User: The target is a glycoside hydrolase family 108 protein from Burkholderia gladioli, possibly one domain of it: MNVTAKIDALIGREGGFSNDPNDRGNWYLGKLEGTMWGVTAAEARANGYLGAMKDMPRATAVAIYASRYWSRPKFDQIDAISTTLAEKLFDIGVNAGPATGVKFMQRALNVLNQGGKAFPDIAADGGIGPMTLAALQAFLQQRGGGWPSCSVRHDRRAAIGVLHRAGRAPSGERDVRVWLAT

The starting design is a 66-residue minibinder: MLTKEQREKYNALLEKYKDLPNKEFVKKVDKEAAKIFKDVSLKDLKSVFKFMIEKLAKVLISRGKR

Modelled complex:
Amino acid sequence: MNVTAKIDALIGREGGFSNDPNDRGNWYLGKLEGTMWGVTAAEARANGYLGAMKDMPRATAVAIYASRYWSRPKFDQIDAISTTLAEKLFDIGVNAGPATGVKFMQRALNVLNQGGKAFPDIAADGGIGPMTLAALQAFLQQRGGGWPSCSVRHDRRAAIGVLHRAGRAPSGERDVRVWLAT
Amino acid sequence: MLTKEQREKYNALLEKYKDLPNKEFVKKVDKEAAKIFKDVSLKDLKSVFKFMIEKLAKVLISRGKR
């Protein structure tokens, strides 16, 4: 909910249609297709928009950005564990790319795993996958939590526990001191 | 809740290795951070986790690509 509103404000600053032929992002499959709301034709086609770029609705761009900065990074799965953490990762992600904040989280988990005794080190690769989710769950279970409640599951695919999705995106300004060009 | 001493030790750690390339900086900082936070109580671990994520984001901005 608030994620959608934040994205809408963000893409409003990107402006409308751009077709500068010197911008490589305006070309798709050898055609000068342009960019709309900061979304390239390559990105638009990958997300199912097949119309002319100059006609792409703003709501379509909002959905594409939500995919890029929320759904594809799997921050909705983090949100089921901790809404506050998911919102922090989103804020870092819009400023520095989604992989950057995830790498920070993975490094922090490795630092806090008691030399691997509480749970094994994970790769700090910037992707949310089963090993990262398992490490986060083990961290909360081993160390206690002030975060949203979650159920422990036996399901092998979930690895550990069932995640409860509870939060909403915050309505306020994020920590603007985080600005990265990674 | 993080203690003043823990925050100061972590910040001093960042300063100690500030001139290293990013890859080596990260490796040394994280290894020593594990020692600083080894005995942190369960009630404080959430705040330590948040502190580390926020601080690492700030440090990356200040260092750029080294």
């Amino acid at each position: 909910m608030n994620v959608t509103a934040k994205i809408d404000a963000l893409i409003g600053r990107e402006g409308g249609f751009s077709n500068d032929p010197n911008d490589r992002g305006n070309w798709y499959l050898g055609k000068l297709e342009g960019t709309m709301w900061g979304v390239t034709a390559a990105e638009a086609r990958a997300n199912g928009y097949l119309g002319a770029m100059k006609d792409m609705p703003r709501a379509t761009a909002v959905a594409i950005y939500a995919s890029r900065y929320w759904s594809r990074p799997k921050f909705d799965q983090i949100d089921a564990i901790s809404t506050t953490l998911a919102e922090k990762l989103f804020d870092i992600g819009v400023n520095a790319g989604p992989a950057t904040g995830v790498k920070f989280m993975q490094r922090a988990l490795n630092v806090l795993n008691q030399g691997g005794k509480a749970f094994p080190d994970i790769a700090a690769d910037g992707g949310i996958g089963p090993m990262t989710l398992a490490a986060l769950q083990a961290f909360l279970q081993q160390r206690g939590g002030g975060w949203p409640s979650c159920s422990v599951r036996h399901d092998r695919r979930a690895a550990i526990g069932v995640l409860h999705r509870a939060g909403r995106a915050p309505s306020g300004e994020r920590d603007v001191r985080v600005w990265l060009a990674t | 809740m993080l203690t003043k001493e823990q925050r100061e030790k972590y910040n001093a750690l960042l300063e100690k290795y500030k001139d290293l390339p990013n890859k080596e900086f990260v490796k040394k900082v994280d290894k020593e951070a594990a020692k600083i936070f080894k005995d942190v109580s369960l009630k404080d671990l959430k705040s330590v986790f948040k502190f580390m994520i926020e601080k690492l984001a700030k440090v990356l901005i200040s260092r750029g690509k080294r």

How does it sit?

Expert: The binder's third helix lays F49, M52, I53 and L56 against a largely hydrophobic target surface that includes F104, M105, A108, L112 and F139. On its second helix, D30 forms a salt bridge with target R107. All structures and outcomes here are computed, with no affinity measured.

User: What happens with F37→L and F49→L in the binder?

Expert: This variant is predicted to bind worse. F37 rested against target L112, while F49 filled a pocket including target L85, M105, A108 and F139. Smaller leucines may leave gaps, but no reliable placement emerges to show it.

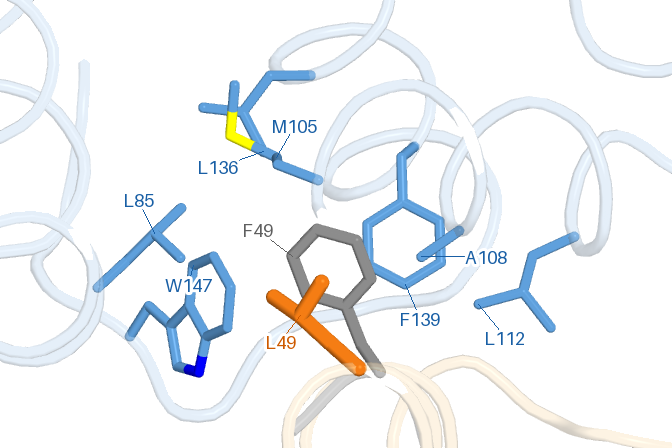
F49→L overlaid on the earlier pose near M105, A108 and F139, with the old side chain gray, the new one orange and target residues blue. Dashes in these pictures mark polar contacts in a single prediction; the text follows the consensus of the predictions, so the two can differ.

User: And K50→R?

Expert: It is predicted to bind worse. The lysine only grazed target T84, and the arginine variant cannot be placed with confidence. The charge is unchanged, and the contacts do not explain the loss.

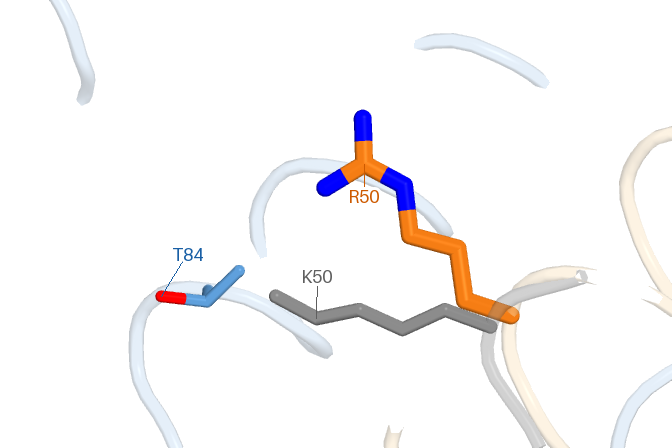
K50→R overlaid on the earlier pose beside target T84.

User: What about A57→L?

Expert: Predicted binding is far worse, with no dependable pose. The alanine lay against target F104, so leucine may be too bulky where the helices approach closely.

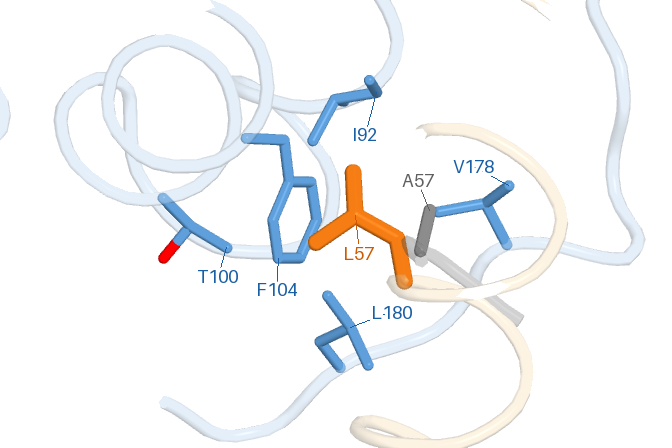
A57→L overlaid on the earlier pose near target I92, T100 and F104.

User: How do F49→M and I53→L fare?

Expert: The pair is predicted to bind worse. F49 occupied the pocket and I53 met target F104 and M105, whereas the variant's position is uncertain. Both replacements are hydrophobic, which suggests that shape matters too, though neither swap can be singled out.

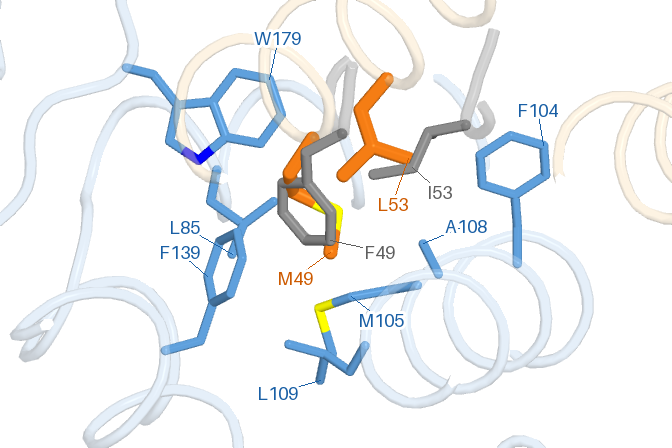
F49→M and I53→L with target L85, F104, M105 and F139.

User: Suppose we take K46→S with E54→Q?

Expert: That is predicted to bind worse, and no trustworthy pose results. K46 had no consistent partner, but E54 lay against target K88. Losing a negative charge beside that lysine is a plausible cause, unproven in a double swap.

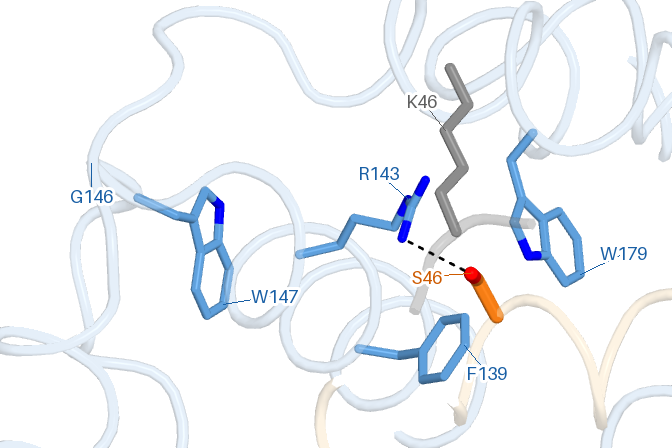
K46→S near target F139, R143 and W147.

User: What does A34→P do?

Expert: This variant is predicted to bind far better and becomes the current lead. The alanine just brushed target V111, while proline's nonpolar ring sits against it.

The binder also resettles. Its N22 hydrogen-bonds to the backbone of target N95, and both N22 and V26 reach target A96. In exchange, V26 leaves target R107, D30 leaves V111 and F37 leaves L112. Proline restricts the backbone and can bend a helix, so the gain may owe as much to this new seating as to the ring's own contact.

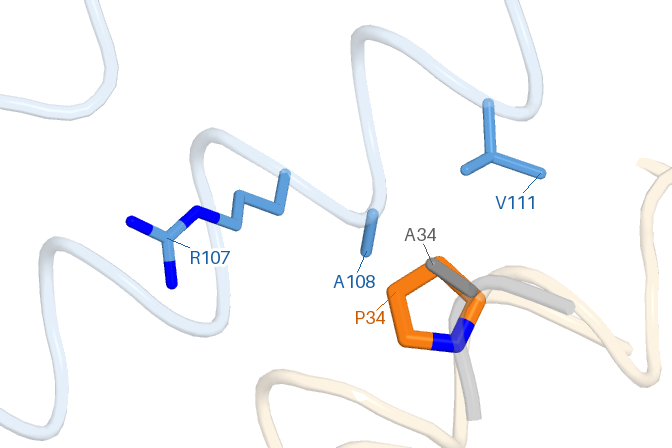
A34→P near target R107, A108 and V111, with the old binder overlaid on the new pose.

User: With that proline in place, what about L56→Y?

Expert: The tyrosine version is predicted to bind far worse. Leucine touched target I92 and F104, and tyrosine keeps only F104. Binder N22 and V26 also lose target A96, and V29 loses F104. The larger ring probably fits poorly enough to loosen the neighboring helix.

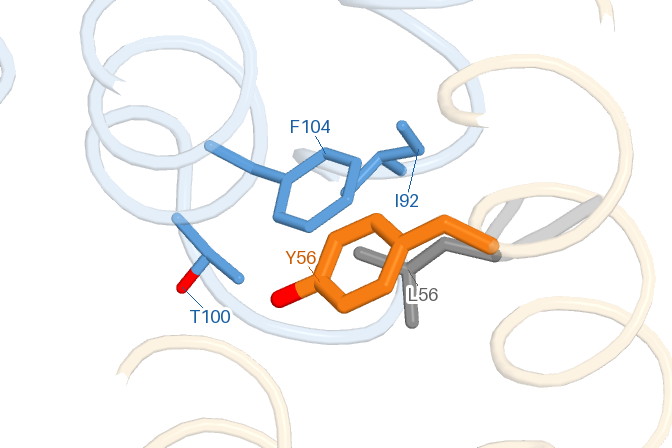
L56→Y near target I92, T100 and F104, with the old binder overlaid on the new pose.

User: And V26→L together with K46→L?

Expert: Together they are predicted to bind far worse. Position 26 moves from target A96 and T100 to R107. K46, which in the current lead lies along target F139 and L140 and hydrogen-bonds to the L140 backbone, gives way to a leucine touching R143. The binder shifts, gaining a salt bridge from E54 to target K88 but losing N22's hold on N95 and A96. Either swap could be responsible.

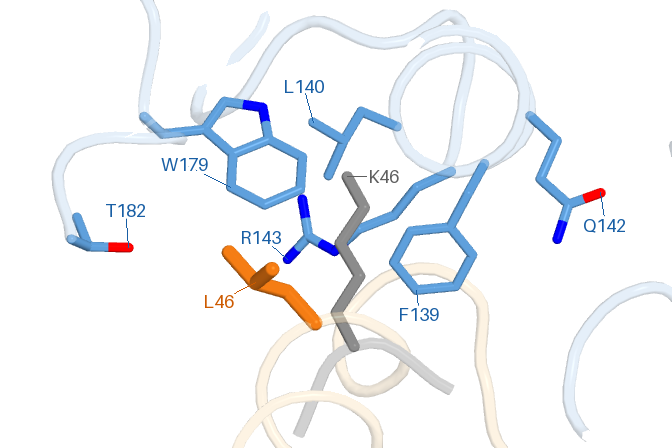
K46→L near target F139, L140, Q142 and R143.

User: How about K35→E and L42→P?

Expert: This combination is predicted to bind better, so it is now the current lead, keeping P34. Neither residue at 35 has a lasting target contact, and proline at 42 only skims target Q114, which leucine lay against. The contacts do not account for the gain. Altered charge or a stiffer start to the third helix might contribute.

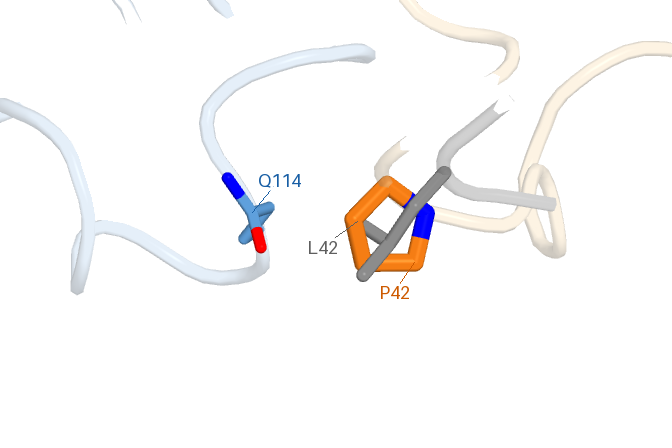
L42→P beside target Q114.

User: What comes of V26→L with K50→E?

Expert: It is predicted to bind far worse than the current lead. Position 26 trades target T100 for R107, while the glutamate reaches target K88 from a position that had no stable partner. The binder moves and gains contacts with target V111 and L112, but N22 again loses N95 and A96.

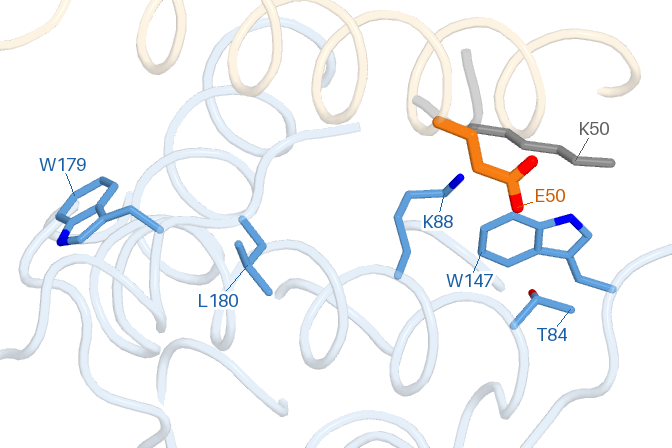
K50→E near target T84, K88 and W147.

User: And V26→L with K43→E?

Expert: Again, predicted binding is far worse. K43 had no regular contact, and the glutamate only grazes target R143. L26 goes to target R107, N22 loses its hydrogen bond and V29 leaves target F104. The same displacement with different accompanying swaps points to V26→L, although it is never tested alone. Valine's compact shape probably lets this helix sit close.

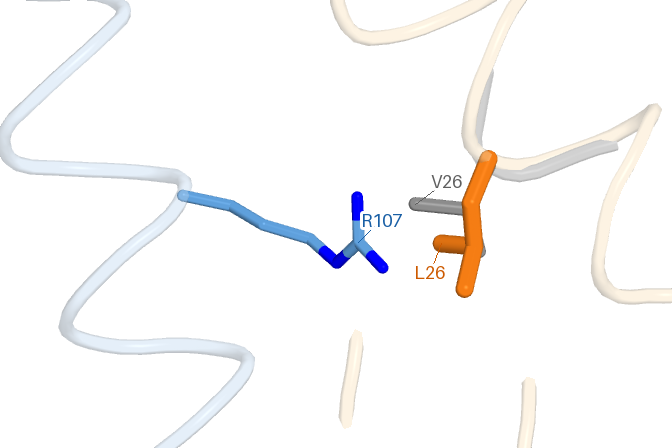
V26→L beside target R107, with the old binder overlaid on the new pose.

User: What about E54→K alone?

Expert: The variant is predicted to bind far worse. Glutamate lay against target K88, but lysine hardly reaches it, and binder V40 loses target L112. Repulsion between the lysines is a reasonable inference, and a preference for negative charge here would also fit the earlier E54→Q variant.

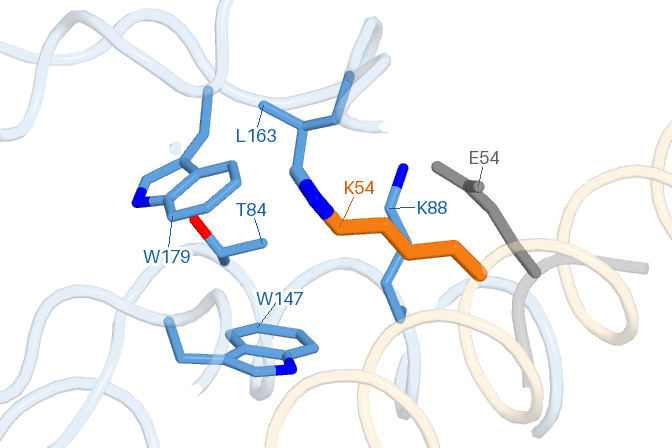
E54→K near target T84, K88 and W147.

User: How does D30→A do?

Expert: It is predicted to bind about as well as the current lead, which stays. Aspartate touched target F104 and formed the salt bridge with R107, while alanine retains only F104. The bridge seems to add little, perhaps because water competes for both charges.

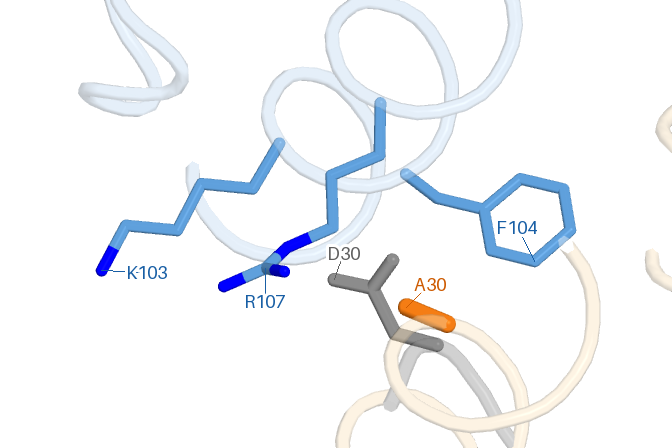
D30→A near target K103, F104 and R107.

User: And L45→F combined with E54→K?

Expert: This pair is predicted to bind far worse. Phenylalanine meets the same target residues as leucine: L112, Q114 and F139. K54 again largely loses target K88, binder V40 and V48 come off L112, and M52 comes off A108. Since E54→K alone causes a large drop, the effect of L45→F remains unclear.

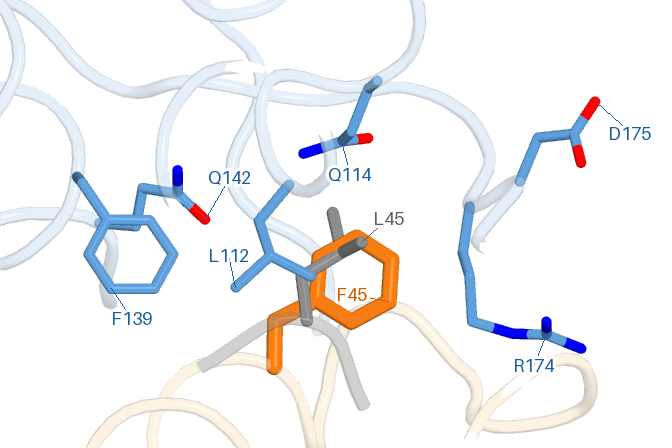
L45→F near target L112, Q114 and F139.

User: What happens with L56→A?

Expert: Alanine there is predicted to bind far worse. It keeps target F104 but loses I92. The binder shifts, with N22 leaving target N95 and A96 for E173 and R177, and V26 leaving T100. As both tyrosine and alanine lose I92, this spot appears to need a leucine-sized side chain.

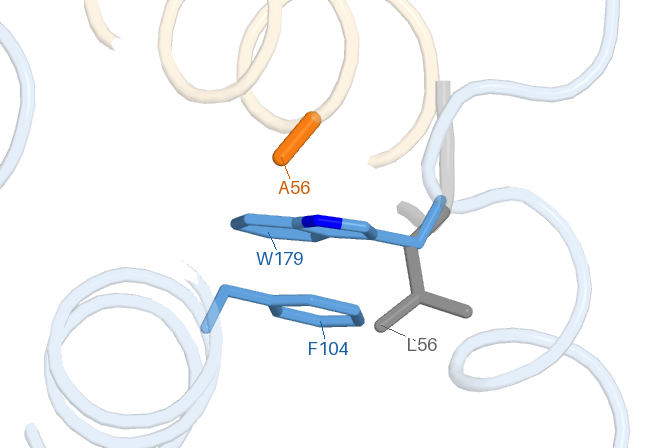
L56→A near target F104 and W179, with the old binder overlaid on the new pose.

User: What about D30→A plus K50→E?

Expert: Predicted binding is essentially unchanged, so neither swap is carried forward. A30 keeps target F104 without the R107 bridge. E50, unlike the lysine, touches target G146 and W147 and hydrogen-bonds to the W147 backbone, while binder F49 loses target L136. Tolerance of K50→E here strengthens the suspicion that V26→L caused their joint loss.

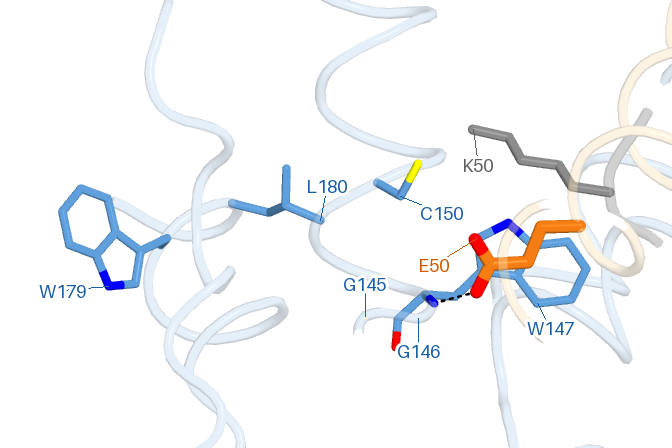
K50→E near target G145, G146 and W147.

User: And F49→W with K50→F?

Expert: The variant is predicted to bind far worse. Tryptophan stays in the pocket but loses target L109 and L112, while F50 gains target L140, G146 and W147. Binder V29 also loses target F104, and P34 exchanges V111 for W179. The added bulk may pry the second helix from its seat, though the swaps cannot be separated.

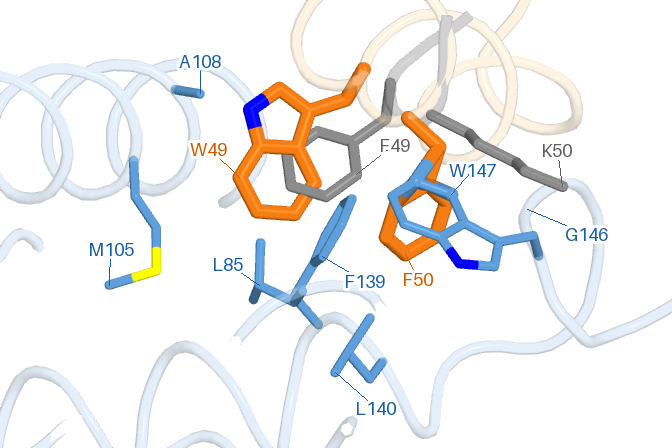
F49→W and K50→F near target L85, M105, F139 and W147, with the old binder overlaid on the new pose.

User: Which design is best overall, and what does this target want?

Expert: The best carries A34→P, K35→E and L42→P: MLTKEQREKYNALLEKYKDLPNKEFVKKVDKEAPEIFKDVSPKDLKSVFKFMIEKLAKVLISRGKR

It is predicted to bind far better than the start, with a confidently modelled interface.

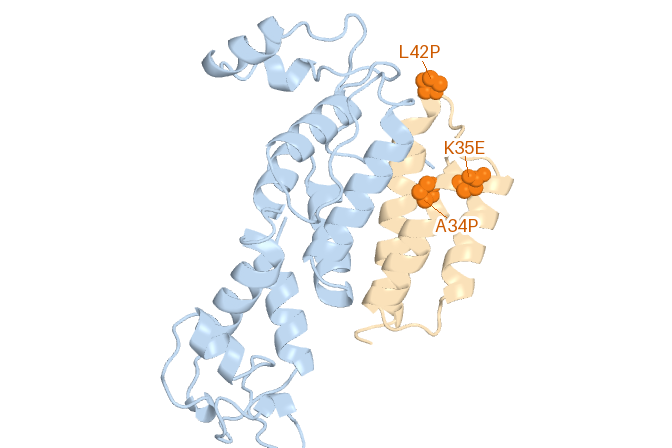
The whole final complex, with the target pale blue, the binder pale orange and the side chains that differ from the start as orange spheres.

The predictions favor a closely fitted hydrophobic third helix. Binder F49 fills the pocket around target L85, M105, A108 and F139, and no variant replacing it does as well, though each includes another swap. L45 and V48 cover target L112, while M52 and I53 meet F104. Position 56 suits leucine, spanning target I92 and F104, and 57 appears to need a small residue, judging from the starting pose.

Around that core, they favor proline at 34 against target V111, compact V26 against T100, N22 bonded to the N95 backbone and glutamate at 54 beside K88. E35 and P42 help as a pair, while D30's salt bridge appears dispensable.

They argue against lysine at 54, arginine at 50, leucine at 57, a much larger or smaller residue at 56 and, probably, leucine at 26. New contacts elsewhere do not make up for the loss in any variant that pulls binder N22 and V26 from their seat.